The starting design was an 88-residue minibinder that lay against a largely helical surface of its target, a bacteriohemerythrin from Clostridium. Structures and outcomes alike were computed rather than measured, so every statement about binding is a prediction from a modeled interface.

Target sequence: MSLLIWNKMYMVGITEFDEQHKKLIVLINKLYDAMKEGDGKKVLKDILNELIEYAKYHFKSEEKYFVEFNYPEKAEHVEGHNYFRKSVSDLKNRSDEGKPVFTMELMTFLKQWLVIHSMDSDKKYGKFLNEKGVY

Starting binder sequence: DEEELLASGEAKKLRKFLLERMEDFKKNGNYDKVVEESADALVKFVKKTGSKRLPTLVAYRVADKVDDKAEFVLYLALIKANEILAAQ

A model of the two together, with the target as the first chain:
Amino acid sequence: MSLLIWNKMYMVGITEFDEQHKKLIVLINKLYDAMKEGDGKKVLKDILNELIEYAKYHFKSEEKYFVEFNYPEKAEHVEGHNYFRKSVSDLKNRSDEGKPVFTMELMTFLKQWLVIHSMDSDKKYGKFLNEKGVY
Amino acid sequence: DEEELLASGEAKKLRKFLLERMEDFKKNGNYDKVVEESADALVKFVKKTGSKRLPTLVAYRVADKVDDKAEFVLYLALIKANEILAAQ
């Protein structure tokens, strides 16, 4: 059974971004399942690389819409994106340097990110864009 | 300062206790008992120190010393501790 199951609580109401947010949930579940089986460190570098690519792709798409529609909370939202980029990049660099990176550390970060950013901050832009006729 | 807090006597006692619990798990496979005891120790530490962040940092220091299965057990203990604290 997956740790997270996609449902309405994660939805922001923009089809493109809801599909992209599903990809993050898949990555979180992949890490959890590996940790449960004792294989967390085996998948860690690959998960970090996938998170970096997710951030490049997903945040760029969101930020493009923020600029296009002049989203009033753009700066605050982008700060959250920069925090994610830095956090994942720091973990990746530590891993590449052979320094300890704990799977529980990454999992804790990702779960907190999901609650604080995706389930709260992302819903705000979803409401704003829906009011502008974007779905 | 996180390094100063991690060097405290209370943080060192918690780290030692958690390492002993992970060794108990490794030797005896007593998963549920170890999760419960570790979670209780984490809760007591939060109540004694007032720091919700420090137990996570201590747990990371323990994770450095254990295998991946024990690390998952430690993660579950941290989650259970957070659930107990939120219910109070």
């Amino acid at each position: 059974m997956s740790l997270l199951i996609w449902n309405k609580m994660y939805m922001v109401g923009i089809t493109e971004f809801d599909e992209q947010h599903k990809k993050l949930i898949v990555l979180i579940n992949k890490l959890y399942d590996a940790m449960k089986e004792g294989d967390g460190k085996k998948v860690l570098k690959d998960i970090l690389n996938e998170l970096i690519e997710y951030a490049k792709y997903h945040f760029k798409s969101e930020e493009k819409y923020f600029v296009e529609f002049n989203y009033p909370e753009k700066a605050e939202h982008v700060e959250g994106h920069n925090y994610f980029r830095k956090s994942v990049s720091d973990l990746k660099n530590r891993s590449d340097e052979g320094k300890p990176v704990f799977t529980m550390e990454l999992m804790t970060f990702l779960k907190q990110w999901l609650v604080i950013h995706s389930m709260d901050s992302d819903k705000k832009y979803g409401k704003f864009l829906n009011e502008k006729g974007v779905y | 300062d996180e390094e100063e807090l991690l060097a405290s006597g209370e943080a060192k006692k918690l780290r030692k206790f958690l390492l002993e619990r992970m060794e108990d798990f490794k030797k005896n496979g007593n998963y549920d008992k170890v999760v419960e005891e570790s979670a209780d120790a984490l809760v007591k530490f939060v109540k004694k120190t007032g720091s919700k962040r420090l137990p996570t940092l201590v747990a990371y220091r323990v994770a450095d010393k254990v295998d991946d299965k024990a690390e998952f057990v430690l993660y579950l203990a941290l989650i259970k501790a957070n659930e107990i604290l939120a219910a109070q």

The binder made contact through helices 4 and 5. On helix 4, Tyr60, Ala63 and Asp64 gathered around the target's loop residue Phe102, with Tyr60 also reaching target Met104 and Glu105. On helix 5, Asp68 and Glu71 formed salt bridges with target Lys41, and Glu71 also hydrogen-bonded to target Thr103 and the backbone of Thr103 and Met104. Binder Phe72, Leu74 and Tyr75 covered a mostly nonpolar patch that included target Tyr32, Met35, Met104 and Met107. Each candidate carried replacements in the binder and was compared with the running best from which it was made.

The first candidate combined K69R, F72L and I79E, and it ranked better than the starting design. Binder Ile79 had made no steady contact, whereas the negatively charged Glu79 formed a salt bridge with target Lys111. Leu72 covered target Tyr32, Met35 and Lys36 as the phenylalanine had, although binder Tyr75 drew away from the first two. Arg69 only grazed the target from Met35 to Gly38. The new charge pair was a plausible contributor, but no replacement was tested alone. All three were carried forward.

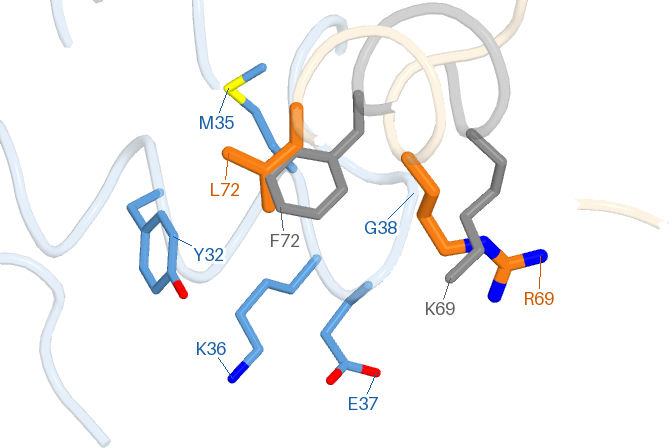
F72L and K69R beside target Tyr32, Met35, Lys36, Glu37 and Gly38, with old side chains in gray, new ones in orange and target residues in blue. These views use one predicted model apiece and draw its polar contacts as dashes; some don't hold up in repeat predictions, and the text doesn't count them.

Y31E with D68N left predicted binding about the same, and the running best stood. Binder position 31, on helix 3, had no steady contact in either form. The neutral Asn68 kept the aspartate's hydrogen bond to the backbone of target Gly40 and added one to Thr103, but neither it nor binder Glu71 retained a salt bridge with target Lys41. A small polar group therefore seemed adequate here even without a charge.

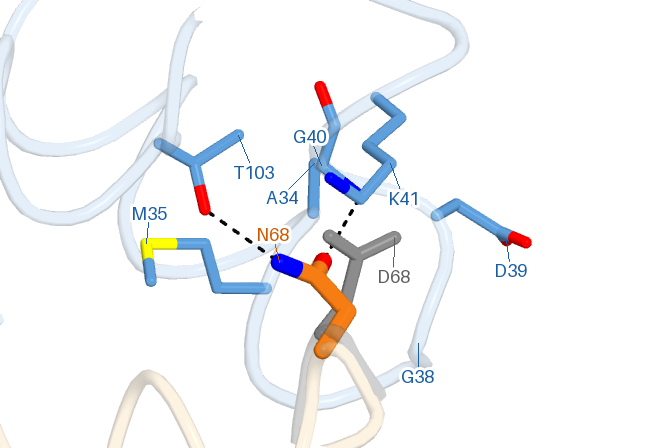
D68N among target Met35, Gly38, Gly40, Lys41 and Thr103.

A large predicted loss followed A63I and E79P, which were discarded. No reliable bound arrangement emerged. In the running best, binder Ala63 had fitted against target Phe102 and Met104, where a branched isoleucine may have lacked room. Proline at binder position 79 removed the charge that paired with target Lys111 and could also have distorted helix 5. Either might have been responsible.

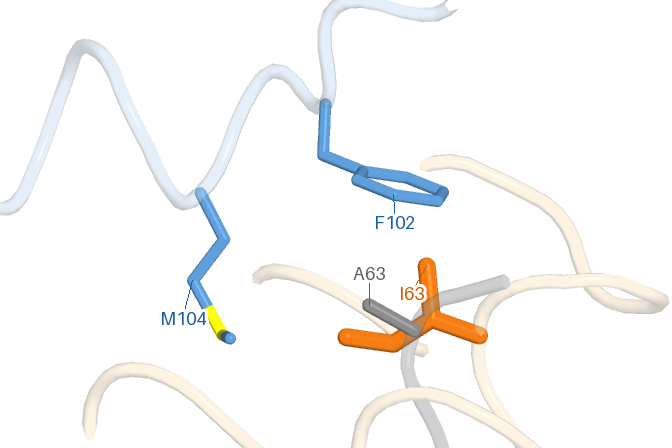
A63I next to target Phe102 and Met104.

The candidate bearing A63S, R69K and E71Q ranked about level with the running best and was not kept. Binder Ser63 still touched target Phe102, and Lys69 lay along target Lys36 to Gly38. Binder Gln71 preserved the glutamate's hydrogen bonds to target Thr103 and the backbone of Thr103 and Met104, while the salt bridges from binder positions 68 and 71 to target Lys41 disappeared. This suggested that hydrogen bonding mattered more than charge at position 71.

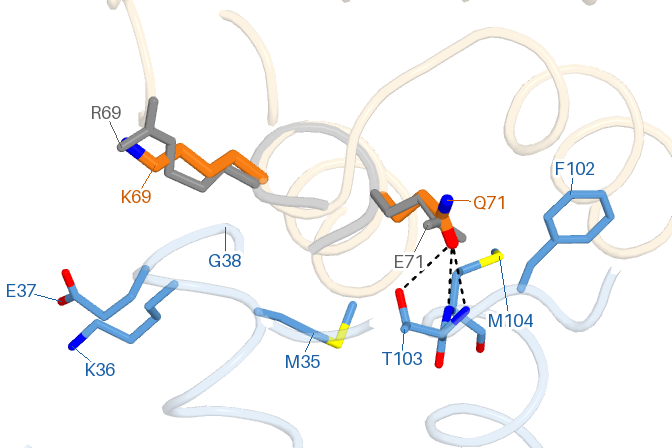
E71Q and R69K with target Lys36, Glu37, Gly38, Phe102, Thr103 and Met104.

Y31R and L78Q together were predicted to boost binding, and both entered the running best. Binder Leu78 had lacked a steady partner, but the amide of Gln78 hydrogen-bonded to target Thr108. Binder Arg31 merely brushed target Tyr32. Elsewhere, binder Ala59 came against target Met104, and binder Glu71 against target Met35. The benefit could have come from the new hydrogen bond or from this closer packing.

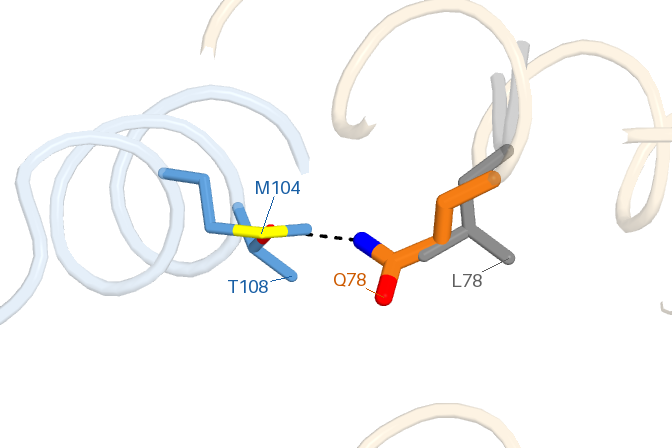
L78Q near target Met104 and Thr108.

Pairing D68V with E79I gave a candidate that ranked far worse, had no dependable placement on the target and was dropped. Binder Asp68 had accepted hydrogen bonds from the backbone of target Gly40 and Lys41, and binder Glu79 had paired with target Lys111. Hydrocarbon side chains could do neither. Because the starting design had bound in the model with Ile79, the valine was the likelier cause.

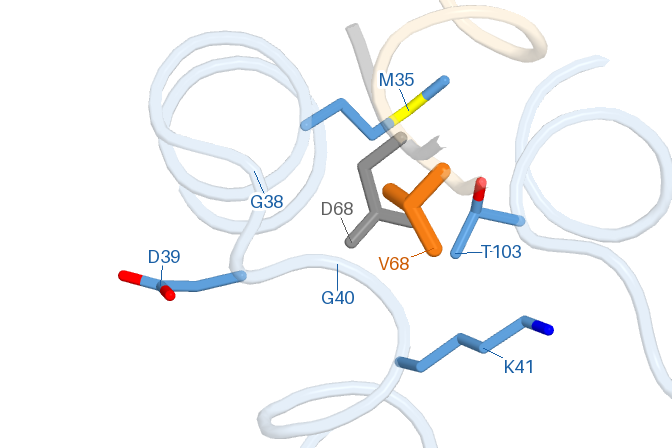
D68V beside target Gly38, Gly40, Lys41 and Thr103.

R15I and A70G brought a predicted gain and were carried forward. Neither binder position, on helices 2 and 5 respectively, touched the target steadily before or after. Binder Asp68 acquired a hydrogen bond to target Thr103, while binder Glu71 lost some packing, including against target Met35 and Met104. These shifts did not clearly explain the improvement.

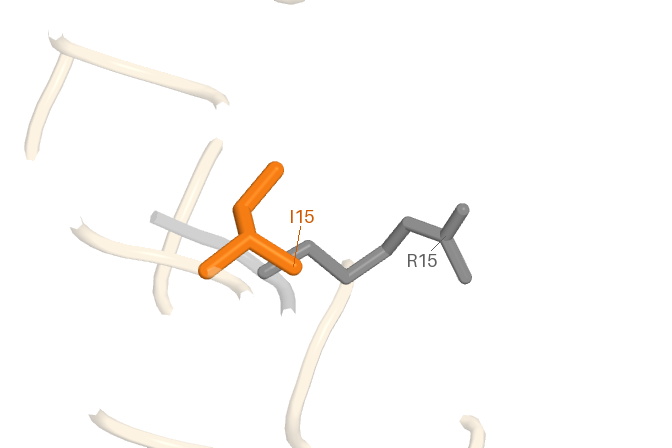
R15I, with no target residue close enough to be drawn.

Predicted binding was essentially unchanged by R31A and D64S, so the running best remained. Shortening binder Arg31 removed only a glancing contact with target Lys36. Binder Ser64 rested on target Phe102 as the aspartate had, and binder Tyr75 picked up target Met104. Neither the long arginine nor the charge at position 64 appeared necessary.

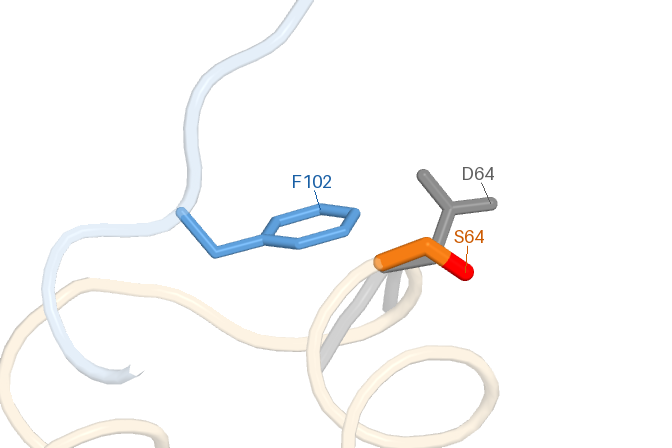
D64S against target Phe102.

R31Y with E71R was predicted to diminish binding sharply and was set aside. Binder Tyr31 made no steady contact. The long, positive Arg71 still hydrogen-bonded to target Thr103, but it reached toward Pro100 and gave up the glutamate's bonds to the backbone of Thr103 and Met104, along with the salt bridge to Lys41. Binder Tyr60, Ala63 and Asp64 all lost their packing against target Phe102. Since earlier designs had tolerated Tyr31, the arginine was the probable cause, as its side chain donates hydrogen bonds where the backbone offered partners for an acceptor.

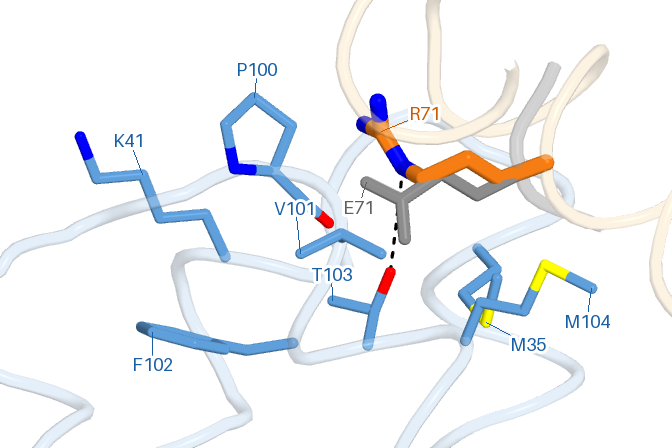
E71R with target Lys41, Pro100, Phe102, Thr103 and Met104.

The combination of D68M and R69F ranked far worse and was not retained. It could not be placed on the target with confidence. In the running best, binder Asp68 had bonded to the backbone of target Gly40 and Lys41, and binder Arg69 to that of target Lys36 and Glu37. Methionine and phenylalanine presumably left this stretch of backbone without suitable polar partners, though their separate effects were unknown.

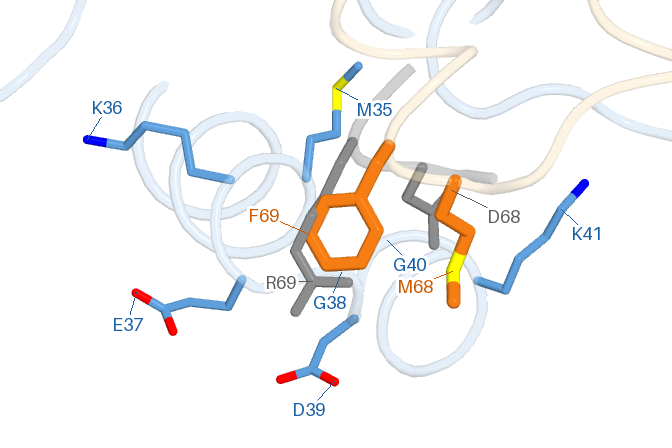
D68M and R69F along the target from Met35 to Lys41.

D68Y, R69Q and E71K produced a large predicted loss, with no credible binding pose, and were discarded. Tyrosine put a bulky ring where binder Asp68 had nestled by target Gly38 and Gly40, and glutamine shortened the reach of binder position 69. Lysine at binder position 71 replaced a hydrogen-bond acceptor with a positive charge near target Lys41. Crowding and repulsion were both possible explanations.

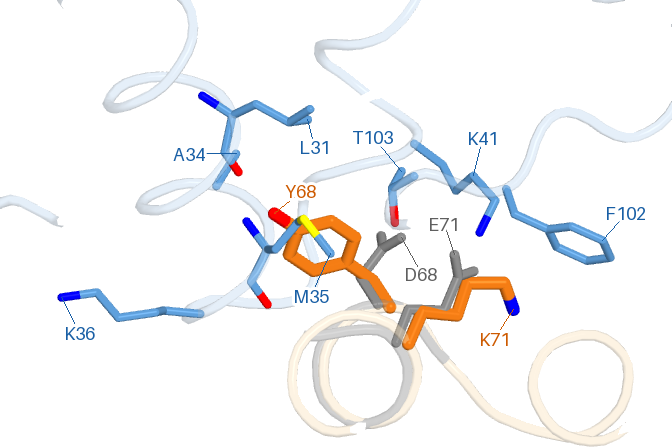
D68Y and E71K, laid onto the earlier design's pose, with target Met35, Lys41, Phe102 and Thr103.

With S38T and L74I, the candidate ranked better and became the running best. Binder position 38, on helix 3, had no steady target contact as either residue. Binder Ile74 met target Met104 as the leucine had, and binder Glu71 regained its packing there, so a snugger fit around that methionine may have helped. The hydrogen bond from binder Gln78 to target Thr108 was lost, which implied that it was dispensable.

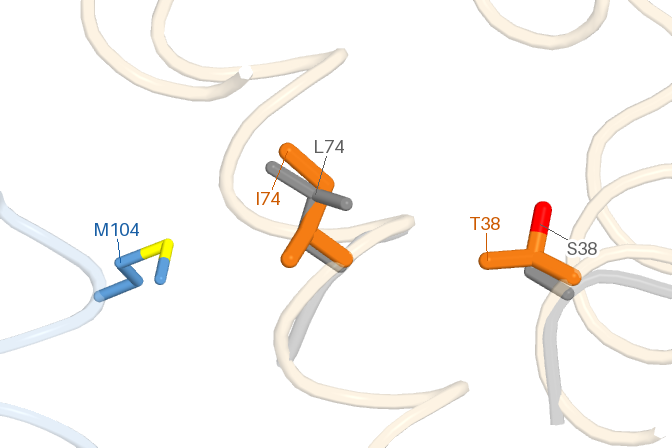
L74I and S38T, with target Met104.

K13A and R61K made no appreciable difference to the ranking and were not adopted. These binder positions, on helices 2 and 4, had no steady contact with the target before or after replacement, consistent with their lack of effect.

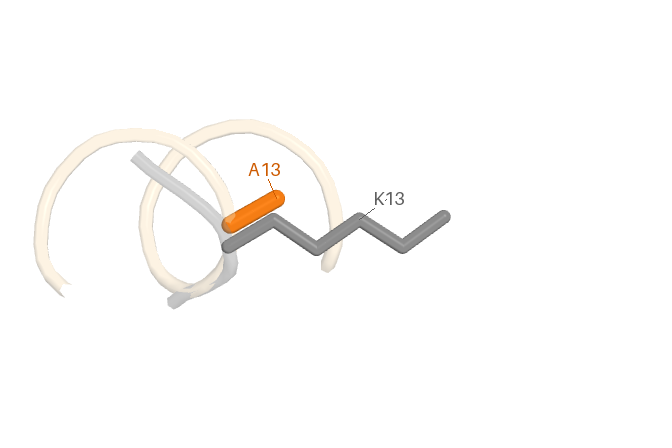
K13A, which had no target residue near enough to be drawn.

The candidate with D64P and E71L ranked worse, leaving the running best in place. Binder Leu71 still lay against target Phe102 and Met104, but its nonpolar side chain formed none of the glutamate's hydrogen bonds or its salt bridge. Binder Pro64 kept contact with target Phe102, while binder Tyr60 lost it, and binder Asp68 no longer paired with target Lys41. Packing alone seemed insufficient at position 71, although the proline may also have disturbed helix 4.

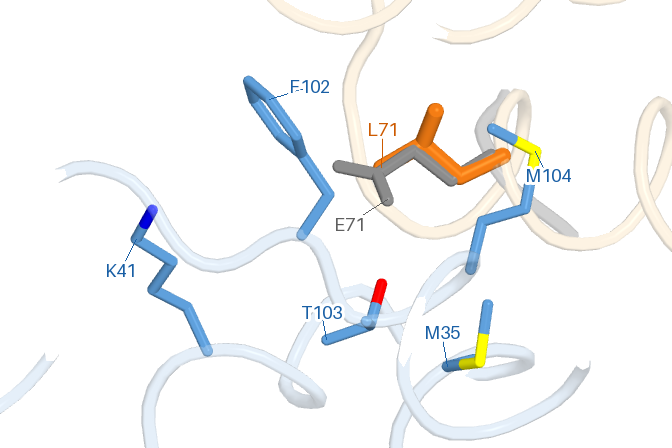
E71L among target Lys41, Phe102, Thr103 and Met104.

R69K and L72F, which restored two starting residues, were predicted to diminish binding and were not kept. Binder Lys69 touched only target Gly38, without the arginine's hydrogen bond to the Glu37 backbone. Binder Phe72 met the same target residues as the leucine, and binder Tyr75 returned to target Tyr32 and Met35. However, binder Asp68 lost its hold on target Gly40. The larger ring may have shifted helix 5, a reading consistent with R69K having been tolerated in an earlier candidate, but the two effects were not separated.

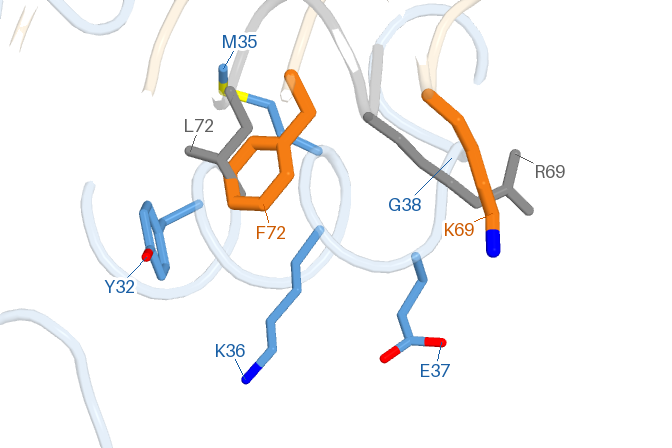
L72F and R69K beside target Tyr32, Met35, Lys36, Glu37 and Gly38.

D68W together with R69K ranked far worse and was dropped. Binder Trp68 leaned on target Glu37 and Gly38 and made none of the aspartate's polar contacts with Gly40, Lys41 or Thr103. Binder Lys69 lost steady contact, and binder Glu71 parted from target Lys41 and Phe102. Lysine had been present in candidates that fared much less badly, so the bulky indole probably accounted for most of the loss.

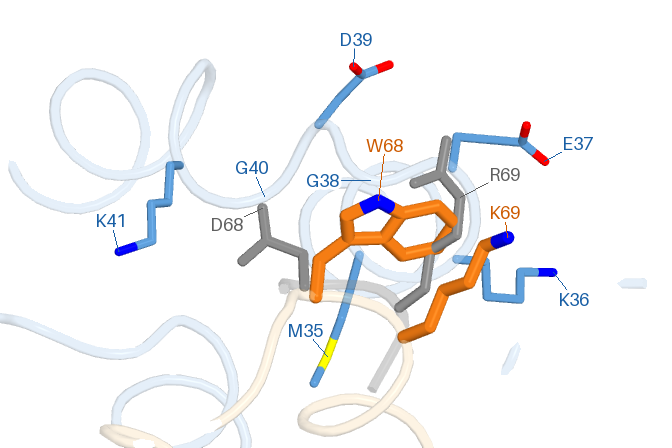
D68W and R69K along the target from Met35 to Lys41.

A predicted loss accompanied Y60F and Q78L, and the running best was retained. Binder Phe60 covered target Phe102, Met104 and Glu105 just as the tyrosine had, and binder position 78 only skimmed target Met104 in either form. Both replacements removed a polar group, but the contacts did not account for the result.

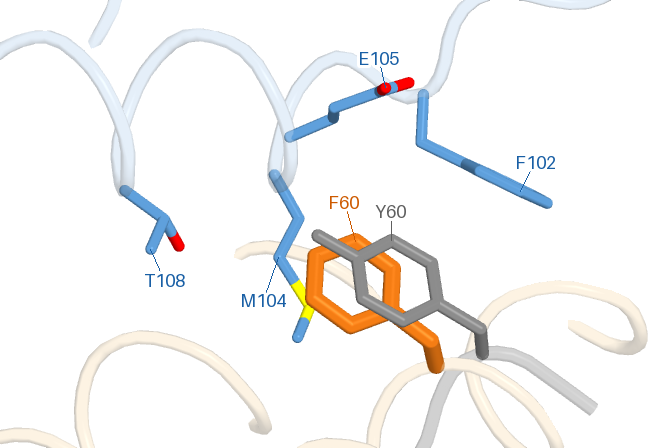
Y60F with target Phe102, Met104, Glu105 and Thr108.

Y60S and L76F were predicted to diminish binding greatly and were not carried forward. The small Ser60 of the binder scarcely reached target Phe102 and Met104, where the tyrosine ring had made firm contact. Binder Phe76 gained packing against target Leu3 and Tyr32, beyond the leucine's faint touch on Tyr32. Loss of the aromatic surface at position 60 was the simplest explanation, though crowding by Phe76 could not be excluded.

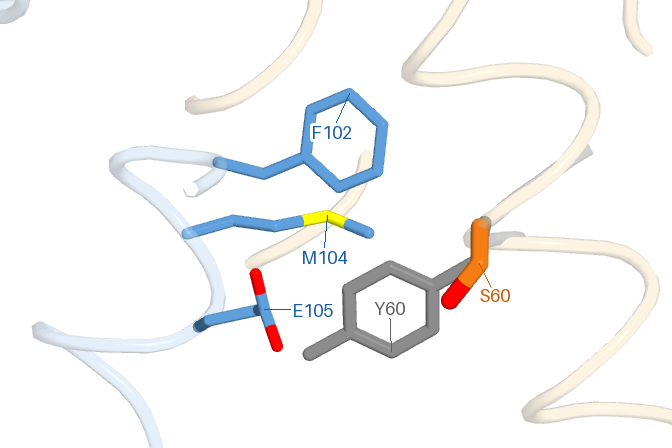
Y60S facing target Phe102, Met104 and Glu105.

E71G with L72G led to a large predicted loss and was discarded. The model found no convincing complex. The glycines removed both the hydrogen bonds from binder Glu71 to target Thr103 and Met104 and the packing of binder Leu72 on target Tyr32, Met35 and Lys36. Adjacent glycines may also have destabilized helix 5.

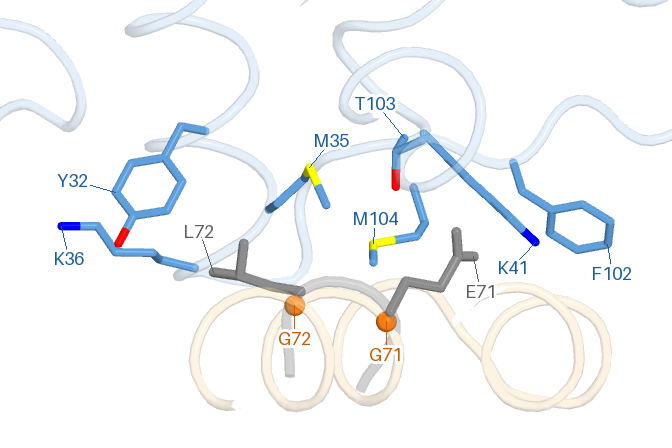
E71G and L72G with target Tyr32, Met35, Lys36, Lys41, Phe102, Thr103 and Met104.

The best design overall was the one that introduced S38T and L74I, and it also carried R15I, Y31R, K69R, A70G, F72L, L78Q and I79E. It ranked far better than the starting design, and its interface was predicted with confidence.

Final binder sequence: DEEELLASGEAKKLIKFLLERMEDFKKNGNRDKVVEETADALVKFVKKTGSKRLPTLVAYRVADKVDDRGELVIYLAQEKANEILAAQ

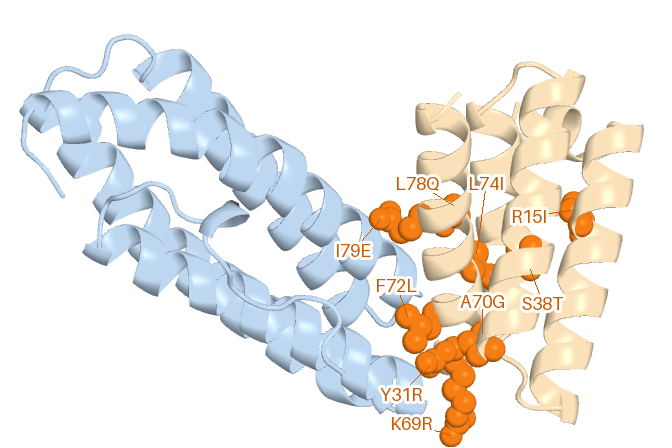
The whole final complex, with the target in pale blue, the binder in pale orange and side chains that differ from the start as orange spheres.

Taken together, the predictions favored a polar core flanked by fitted nonpolar contacts. Binder position 68 was best served by a small hydrogen-bond acceptor, aspartate or asparagine, facing the target backbone around Gly40. Position 71 was suited by glutamate or glutamine bonded to target Thr103 and the backbone of Thr103 and Met104. The salt bridges to target Lys41 appeared less important than these hydrogen bonds. Around this core, the preferred binder placed Tyr60 and small residues at 63 and 64 against target Phe102, Ile74 on target Met104, Leu72 on target Tyr32 and Met35, and Tyr75 on target Met107 and Thr108. At the edges, binder Arg69 reached the target's Glu37 backbone and binder Glu79 paired with target Lys111.

The predictions disfavored candidates with nonpolar or bulky residues at binder position 68, a positive or nonpolar residue at 71, no ring at 60, prolines in the contacting helices, or glycines at 71 and 72. Because replacements always came in groups, these preferences were inferences, and they were firmest at positions 68 and 71, where several different side chains pointed the same way.